A nanobody against a phage tail assembly protein

The starting design was a 122-residue nanobody seated against helices and a connecting loop of a phage tail assembly protein from Burkholderiales. All structures and outcomes here are unverified predictions from computation, not measurements.

Target: MAIKKGNAPKTIPAKLTIKGQGETNALNLTYRNLKSTEFKDFVESLQGKKDPFYPSVAVHIVAEWDTDYSLSIEGMQELEDERPGTLRAIIEGFHKSRQFALEKN

Starting binder: QVQLQESGGGLVQAGGSLRLSCAASGSIFGIVMMGWYRQAPGKEREFVATIILDRIIAYADSVKGRFTISRDNAKNTVYLQMNSLKPEDTAVYYCAVLALSPDNPYIPTNYWGQGTQVTVSS

Predicted structure:
């Protein structure tokens, strides 16, 4: 399929494997495939806001997921409190899922 | 408090190159975003280039292909390599850093450098 202006996927399904607390868990989610300039604008908009940074980013980039935590600041805070490091994993998955990569040999 | 030290500006002929540097120091919990804005006389400050979360790079359309942003993580320093300079690039270039401070490690605060003049003669 050819690359054309404006034909990048709008969403990206992903599965994260999270290890910790003696468990291995799957987190299935769908990312919003933001343009790099859109992500820049969003991150800048968080300057001076009262909501915490990492939960705010996670709410913004996750369109849906298979957990029963709410897609909200409160839900992200609850998830991170119970499973520290999960928000960073979600954000890293966002970066990795959007990268265009050449095949290696 | 975060302090920014900018360097690398100056006068250059059209088609030339300059490399800007900006080092962030002080009480930094984490850096979310580092980048460059510019302001020409009588104009609004405009976005040039930024690195977000060490991973995502964004450029203004007017500089794509000519400017390259990079970062030295060990030094908390961002660089802007400016090639193929045009008179339209003449401006004061400001380093901007969005950082989490120890006082409020969840809420980002923006810090600006003093600016460095770049003048491109025809």
């Amino acid at each position: 399929m050819a690359i054309k202006k404006g034909n990048a996927p709008k969403t990206i399904p992903a599965k994260l494997t999270i290890k910790g607390q003696g468990e291995t868990n799957a987190l299935n989610l769908t990312y919003r495939n933001l343009k790099s300039t859109e992500f820049k604008d969003f991150v800048e908009s968080l300057q001076g806001k009262k909501d915490p940074f990492y939960p705010s980013v996670a709410v913004h980039i996750v369109a849906e997921w298979d957990t029963d935590y709410s897609l909200s600041i409160e839900g992200m805070q609850e998830l991170e409190d119970e499973r520290p490091g999960t928000l960073r994993a979600i954000i890293e998955g966002f970066h990795k899922s959007r990268q265009f990569a050449l095949e290696k040999n | 408090q975060v302090q920014l030290q900018e360097s690398g500006g100056g006068l250059v002929q059209a088609g030339g190159s300059l490399r800007l540097s900006c080092a962030a120091s002080g009480s930094i919990f984490g850096i979310v975003m580092m980048g460059w804005y510019r302001q020409a006389p009588g104009k609004e400050r405009e976005f040039v280039a930024t690195i977000i979360l060490d991973r995502i790079i964004a450029y203004a359309d007017s500089v794509k292909g000519r400017f390259t942003i990079s970062r030295d993580n060990a030094k908390n320093t961002v660089y802007l390599q400016m090639n193929s300079l045009k008179p339209e690039d003449t401006a004061v270039y400001y380093c901007a850093v969005l950082a989490l401070s120890p006082d409020n490690p969840y809420i980002p605060t923006n810090y600006w450098g003093q600016g460095t003049q770049v003048t491109v003669s025809s």

Numbering is sequential along each chain rather than by an antibody scheme, and residues are the binder's unless assigned to the target. CDR1, CDR2 and the framework covered the target's helical face around Phe39, Lys40, Val43 and Glu44, with CDR2 also reaching target His95. CDR3 followed the target's loop from Gln47 to Pro52. Each variant was made from the best design so far, the reference, and compared with it.

1. L53F and R55S: a worse binder, by prediction. Leu53 had rested against target Phe39, Phe53 and His95, while Arg55 formed a salt bridge with target Glu92. The variant had no reliable pose, leaving the cause open.

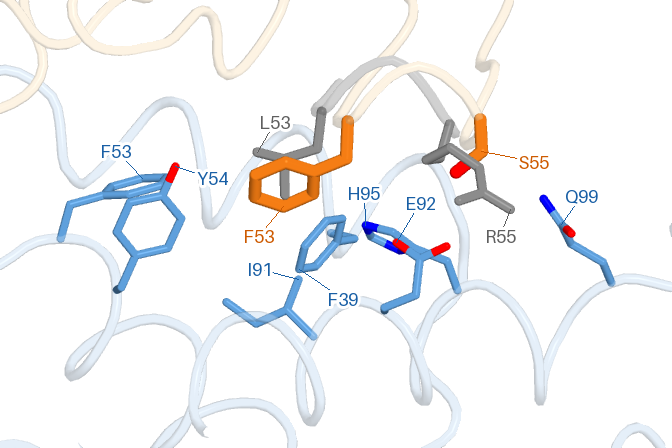
L53F and R55S near target Phe39, Glu92 and His95, with old side chains gray, new ones orange and target residues blue. In every panel, a dashed line is a polar contact in that particular model; the discussion ignores those that don't recur across predictions.

2. The V32I, M33Y and P108K variant, modelled with the target, seemed a far weaker binder. Val32 and Pro108 had touched target Phe53, and Met33 target Lys40, Val43 and Glu44. Larger side chains may have crowded this surface, but the pose was too uncertain to tell.

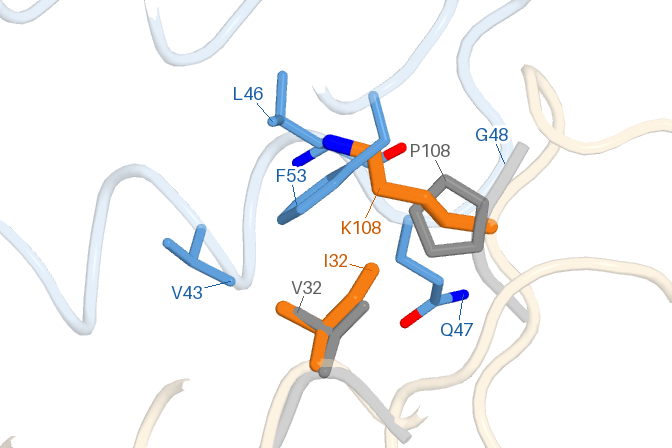
P108K and V32I laid onto the earlier pose, near target Leu46, Gly48 and Phe53.

3. With I107T and P108A, the predicted hold on the target tightened. Thr107 touched less of the target loop than isoleucine had, and Ala108 gave up proline's packing but kept the backbone hydrogen bond to target Gly48. Leu100 now reached target Tyr54, so smaller residues perhaps let CDR3 settle differently. This became the reference.

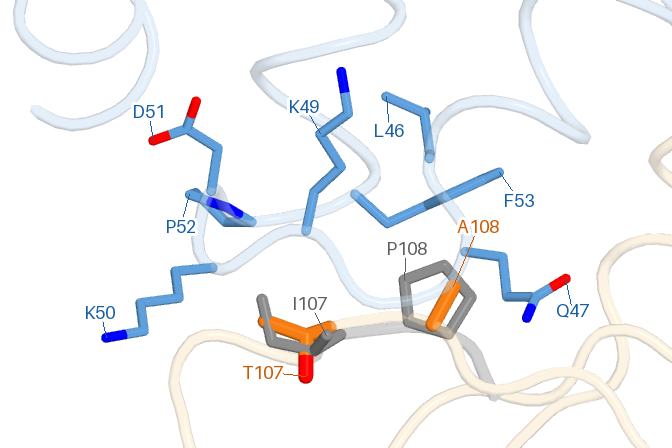
P108A and I107T beside target Leu46, Lys50 and Phe53.

4. Variant V32H with P105M showed a large loss in computed affinity. Val32 had lain against target Phe53, and Pro105 against target Pro52. No convincing pose emerged, though a polar ring may suit that greasy spot poorly, and proline may have shaped CDR3.

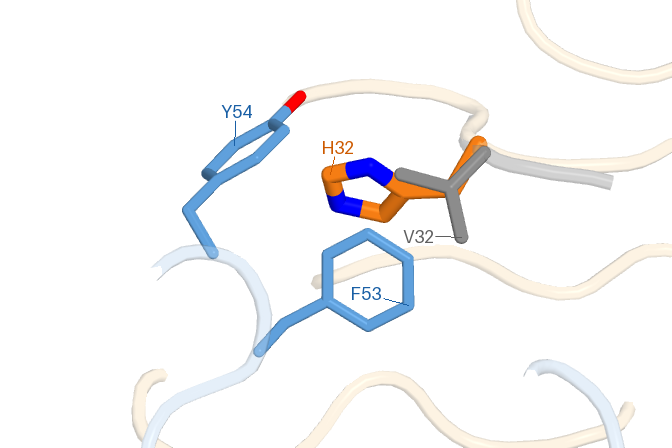
V32H laid onto the earlier pose, beside target Phe53 and Tyr54.

5. G30D and N110K: a better predicted binder. Where glycine had made no lasting contact, Asp30 hydrogen-bonded to target Tyr54 and paired with target Arg88. Lys110 traded asparagine's hydrogen bond to target Gln47 for a salt bridge with target Glu44. Either charge match could have helped, and both went into the new reference.

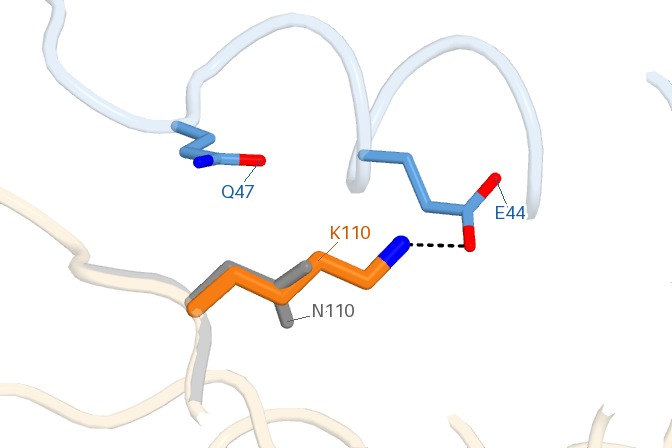
N110K with target Glu44 and Gln47.

6. The D30G and T107E variant appeared to bind more weakly in the model. Restoring glycine removed the links to target Tyr54 and Arg88. Glu107 lost threonine's hydrogen bond to the backbone of target Lys49 and only grazed the loop, despite its lysines.

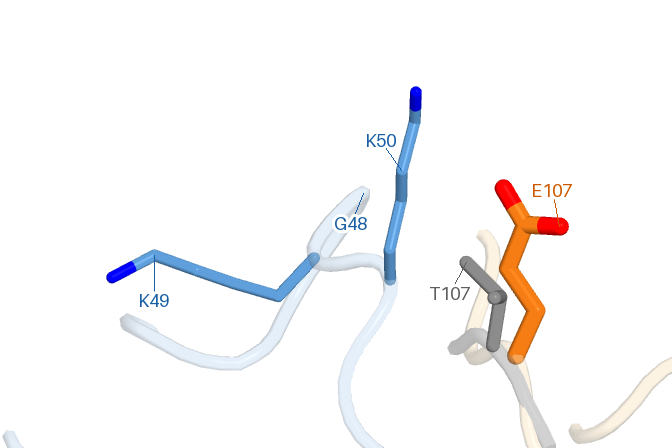
T107E beside target Gly48, Lys49 and Lys50.

7. With L53F and R55A, the modelled grip tightened. The binder's Phe53 kept leucine's contacts with target Phe39, Phe53 and Tyr54 and added target Ile91, plausibly filling this hydrophobic pocket better. Ala55 gave up the salt bridge to target Glu92 but still touched target His95. Unlike in variant 1, L53F came with alanine at 55 and a different background. This became the reference.

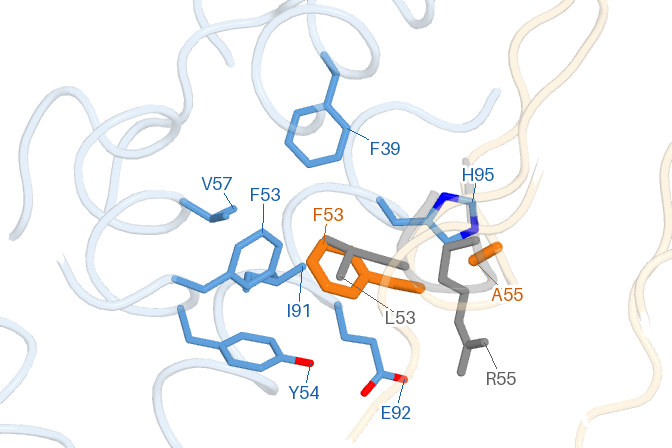
L53F and R55A among target Phe39, Phe53, Tyr54, Ile91 and His95.

8. Variant A55D with Y106V lost predicted affinity. Asp55 added a backbone hydrogen bond to target His95, and Val106 kept tyrosine's contacts with target Pro52 and Phe53. The contacts did not explain the loss, though Asp55 may have been unwelcome near target Glu92.

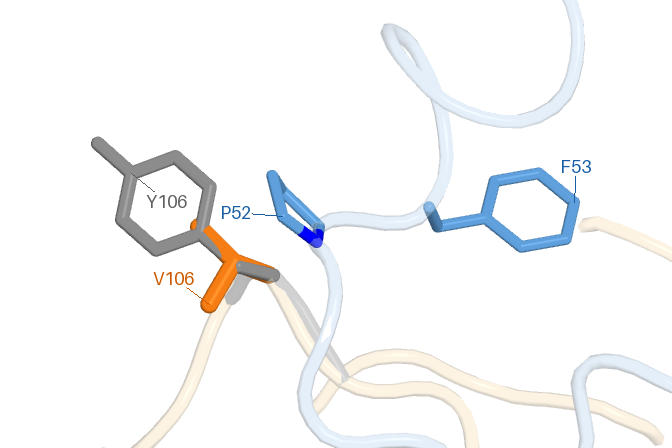
Y106V beside target Pro52 and Phe53.

9. F29Y and I56R: a worse binder in the calculation. Position 29 stayed off the target. Arg56 retained isoleucine's packing and hydrogen-bonded to the backbone of target Phe94, but brought its charge close to target Arg98, a possible source of repulsion.

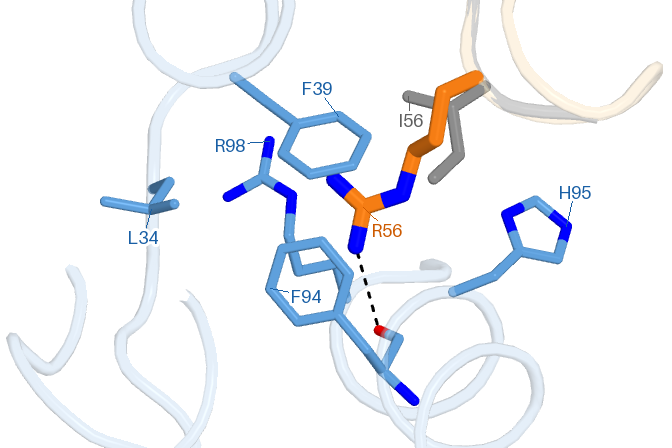
I56R among target Phe39, Phe94, His95 and Arg98.

10. The I52M, D54G and A58V variant looked stronger in the modelled complex. Met52 kept isoleucine's contacts with target Phe39, Lys40 and Val43, position 54 remained out of contact, and Val58 touched target Lys40 instead of Thr37. The binder's Phe53 also reached target Val43, suggesting a snugger CDR2. All three changes were carried into the new reference.

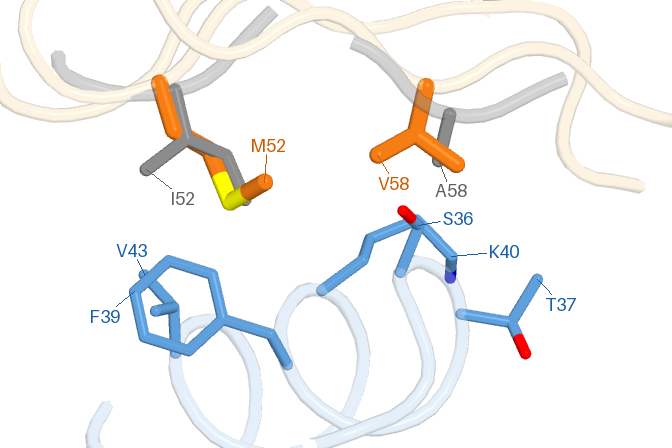
I52M and A58V against target Ser36, Phe39, Lys40 and Val43.

11. With D30P and V32G, the predicted hold loosened greatly. Pro30 touched target Arg88 but could not replace aspartate's hydrogen bond to target Tyr54. Gly32 lacked the side chain that had covered target Phe53 and Tyr54, probably leaving those rings less buried.

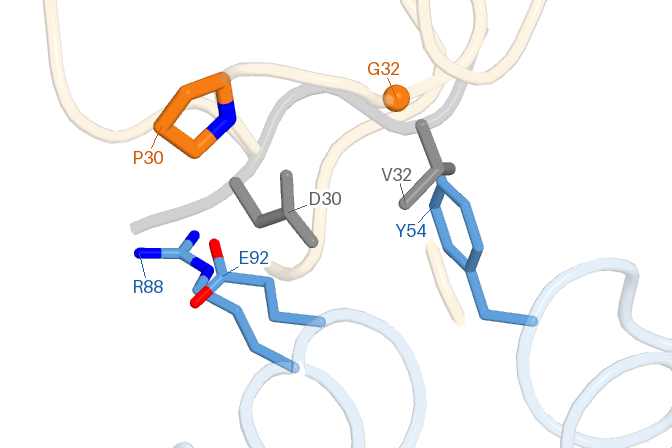
D30P and V32G near target Tyr54 and Arg88, with the old binder laid onto the new pose.

12. Variant F53H with T109M suffered a large drop in computed affinity. His53 touched only target His95, abandoning the pocket that phenylalanine had filled, while position 109 stayed marginal. The more polar ring was the likelier cause.

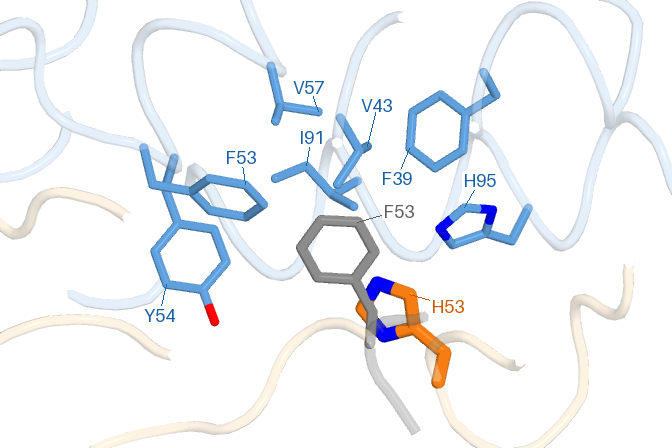
F53H near target Phe39, Phe53, Tyr54, Ile91 and His95.

13. I56V and A108N: a much worse predicted binder. Ile56 had leaned on target Phe39 and His95, and Ala108 had sat against target Gly48 and Phe53. Asparagine may have been too large or polar there, but no dependable pose was found.

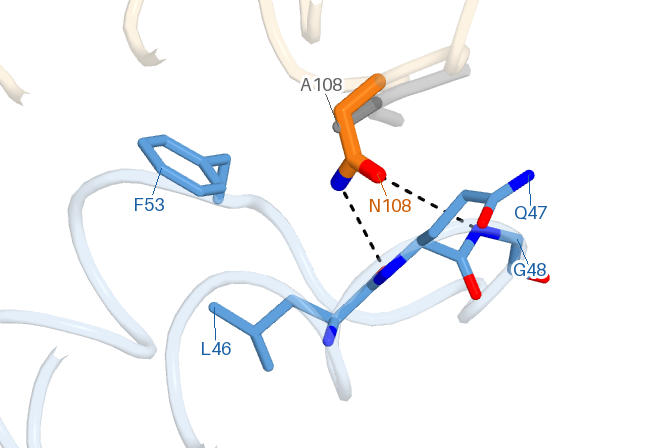
A108N near target Leu46, Gly48 and Phe53.

14. The L98Y and L100P variant seemed far weaker when modelled. Leu98 had covered target Val43 and Gln47, and Leu100 target Phe53 and Tyr54. Its placement was uncertain, so crowding by tyrosine or distortion by proline remained conjecture.

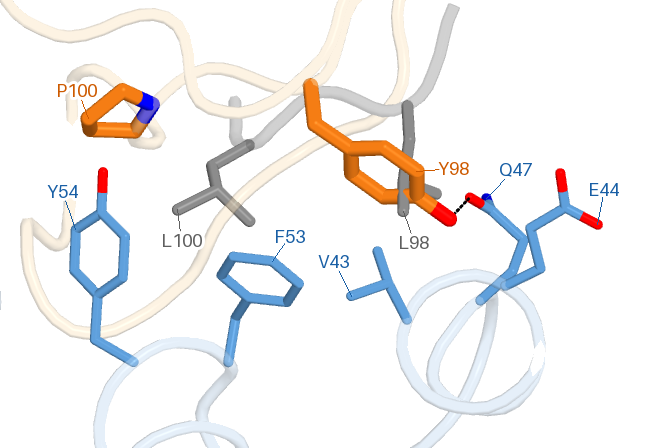
L98Y and L100P near target Val43, Gln47, Phe53 and Tyr54.

15. With M33I and I56S, the computed grip slackened sharply. Branched Ile33 touched target Val43 instead of stretching along target Lys40 and Glu44 as methionine had. Small, polar Ser56 left target Phe39 and scarcely met His95. Both changes probably thinned the packing.

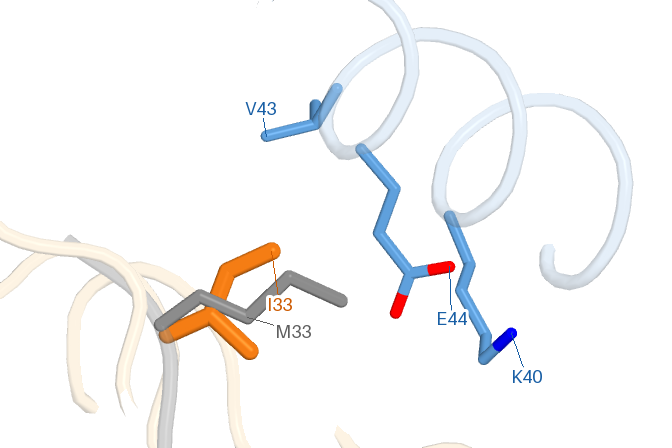
M33I beside target Lys40, Val43 and Glu44.

16. Variant F53W with T107E showed a large predicted loss in affinity. Trp53 kept most pocket contacts and hydrogen-bonded to target Tyr54, but no longer reached target Val57, perhaps being too bulky to seat fully. Glu107 lost threonine's contact with target Gly48 and, as in variant 6, merely brushed the loop.

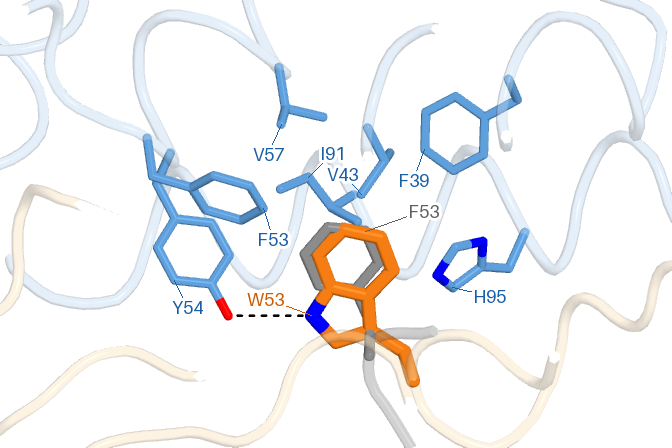
F53W among target Phe39, Phe53, Tyr54, Val57 and Ile91.

17. V58F and Y106D: a worse binder, as modelled. Both new residues kept their predecessors' partners, but Met52 and Ile56 lost target Phe39, and Thr50 lost target Lys40. The larger ring at 58 may have nudged CDR2 away.

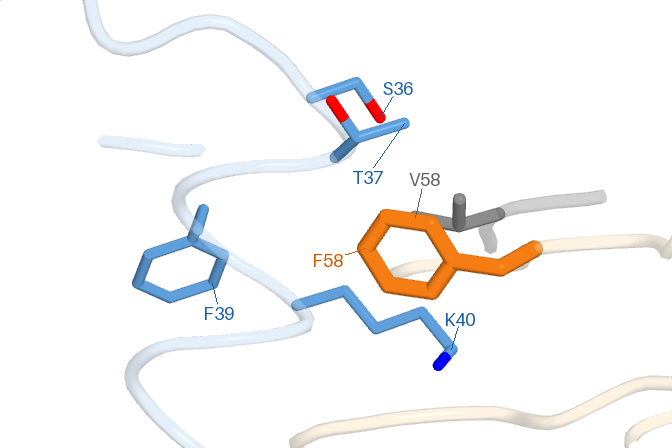
V58F beside target Ser36, Phe39 and Lys40.

18. The L98I and Y106S variant seemed about equal in predicted binding. Ile98 touched target Glu44 in place of Val43 and Gln47. Ser106 kept the contact with target Pro52 and the backbone hydrogen bond to target Phe53, suggesting that tyrosine's ring was dispensable. The reference stayed.

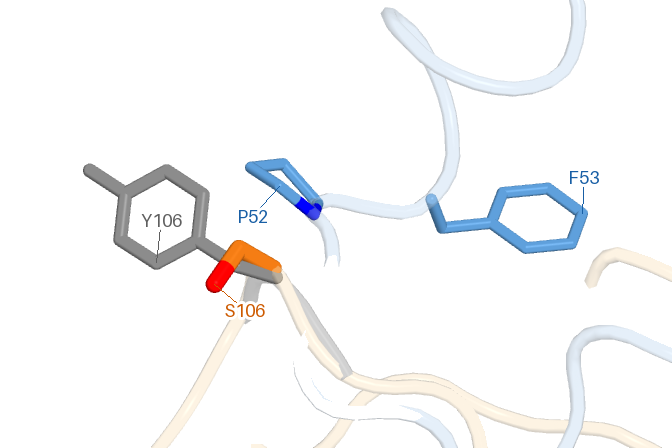
Y106S beside target Pro52 and Phe53.

19. With T50D and I56H, the modelled hold loosened greatly. Asp50 turned threonine's contact with target Lys40 into a salt bridge, but lay close to the like-charged target Glu44, with which Met33 lost contact. His56 kept isoleucine's partners while being more polar. Repulsion or poorer burial may have outweighed the new bridge.

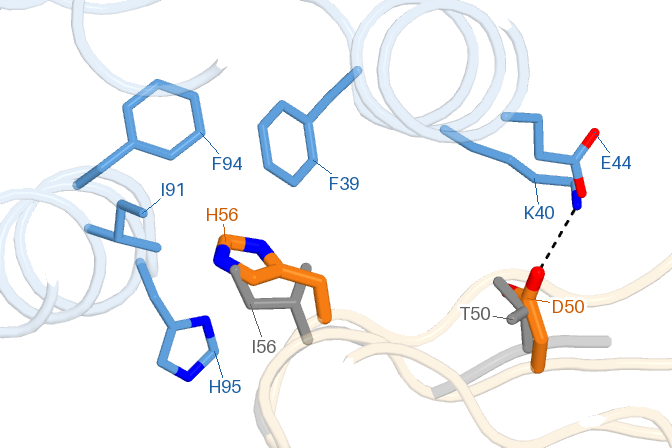
I56H and T50D near target Phe39, Lys40, Glu44 and His95.

The best design was variant 10, carrying G30D, I52M, L53F, D54G, R55A, A58V, I107T, P108A and N110K. It was predicted to bind far better than the start, with a confidently modelled interface.

Final binder: QVQLQESGGGLVQAGGSLRLSCAASGSIFDIVMMGWYRQAPGKEREFVATIMFGAIIVYADSVKGRFTISRDNAKNTVYLQMNSLKPEDTAVYYCAVLALSPDNPYTATKYWGQGTQVTVSS

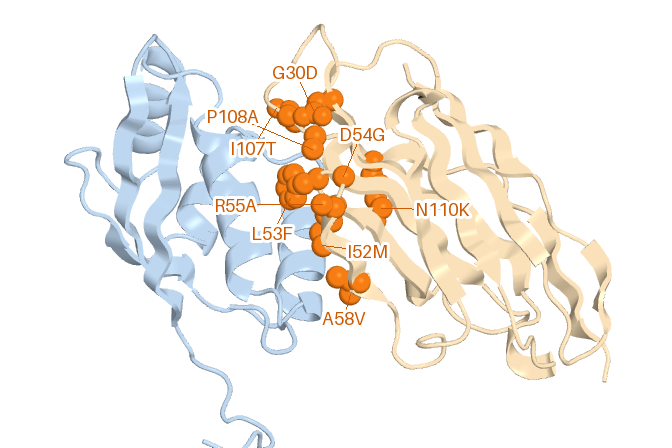
The final complex, with the target pale blue, the binder pale orange and side chains that differ from the start as orange spheres.

Because changes always came together, individual preferences remain inferences. The predictions favored phenylalanine at binder position 53, in the pocket formed by target Phe39, Val43, Phe53, Tyr54, Val57 and Ile91, with hydrophobic Val32, Met52, Ile56 and Leu100 around it and Met33 and Val58 against target Lys40. They favored Asp30 hydrogen-bonding to target Tyr54, and Lys110 joining Tyr37 at target Glu44. Along the target loop, compact Thr107 and Ala108 suited, with backbone hydrogen bonds from positions 106 and 108 to target Phe53 and Gly48.

The predictions argued against histidine or tryptophan at 53, replacing Val32, Met33 or Ile56, a bulky ring at 58, glutamate at 107, and charges beside like charges, such as Asp50 near target Glu44 or Arg56 near target Arg98.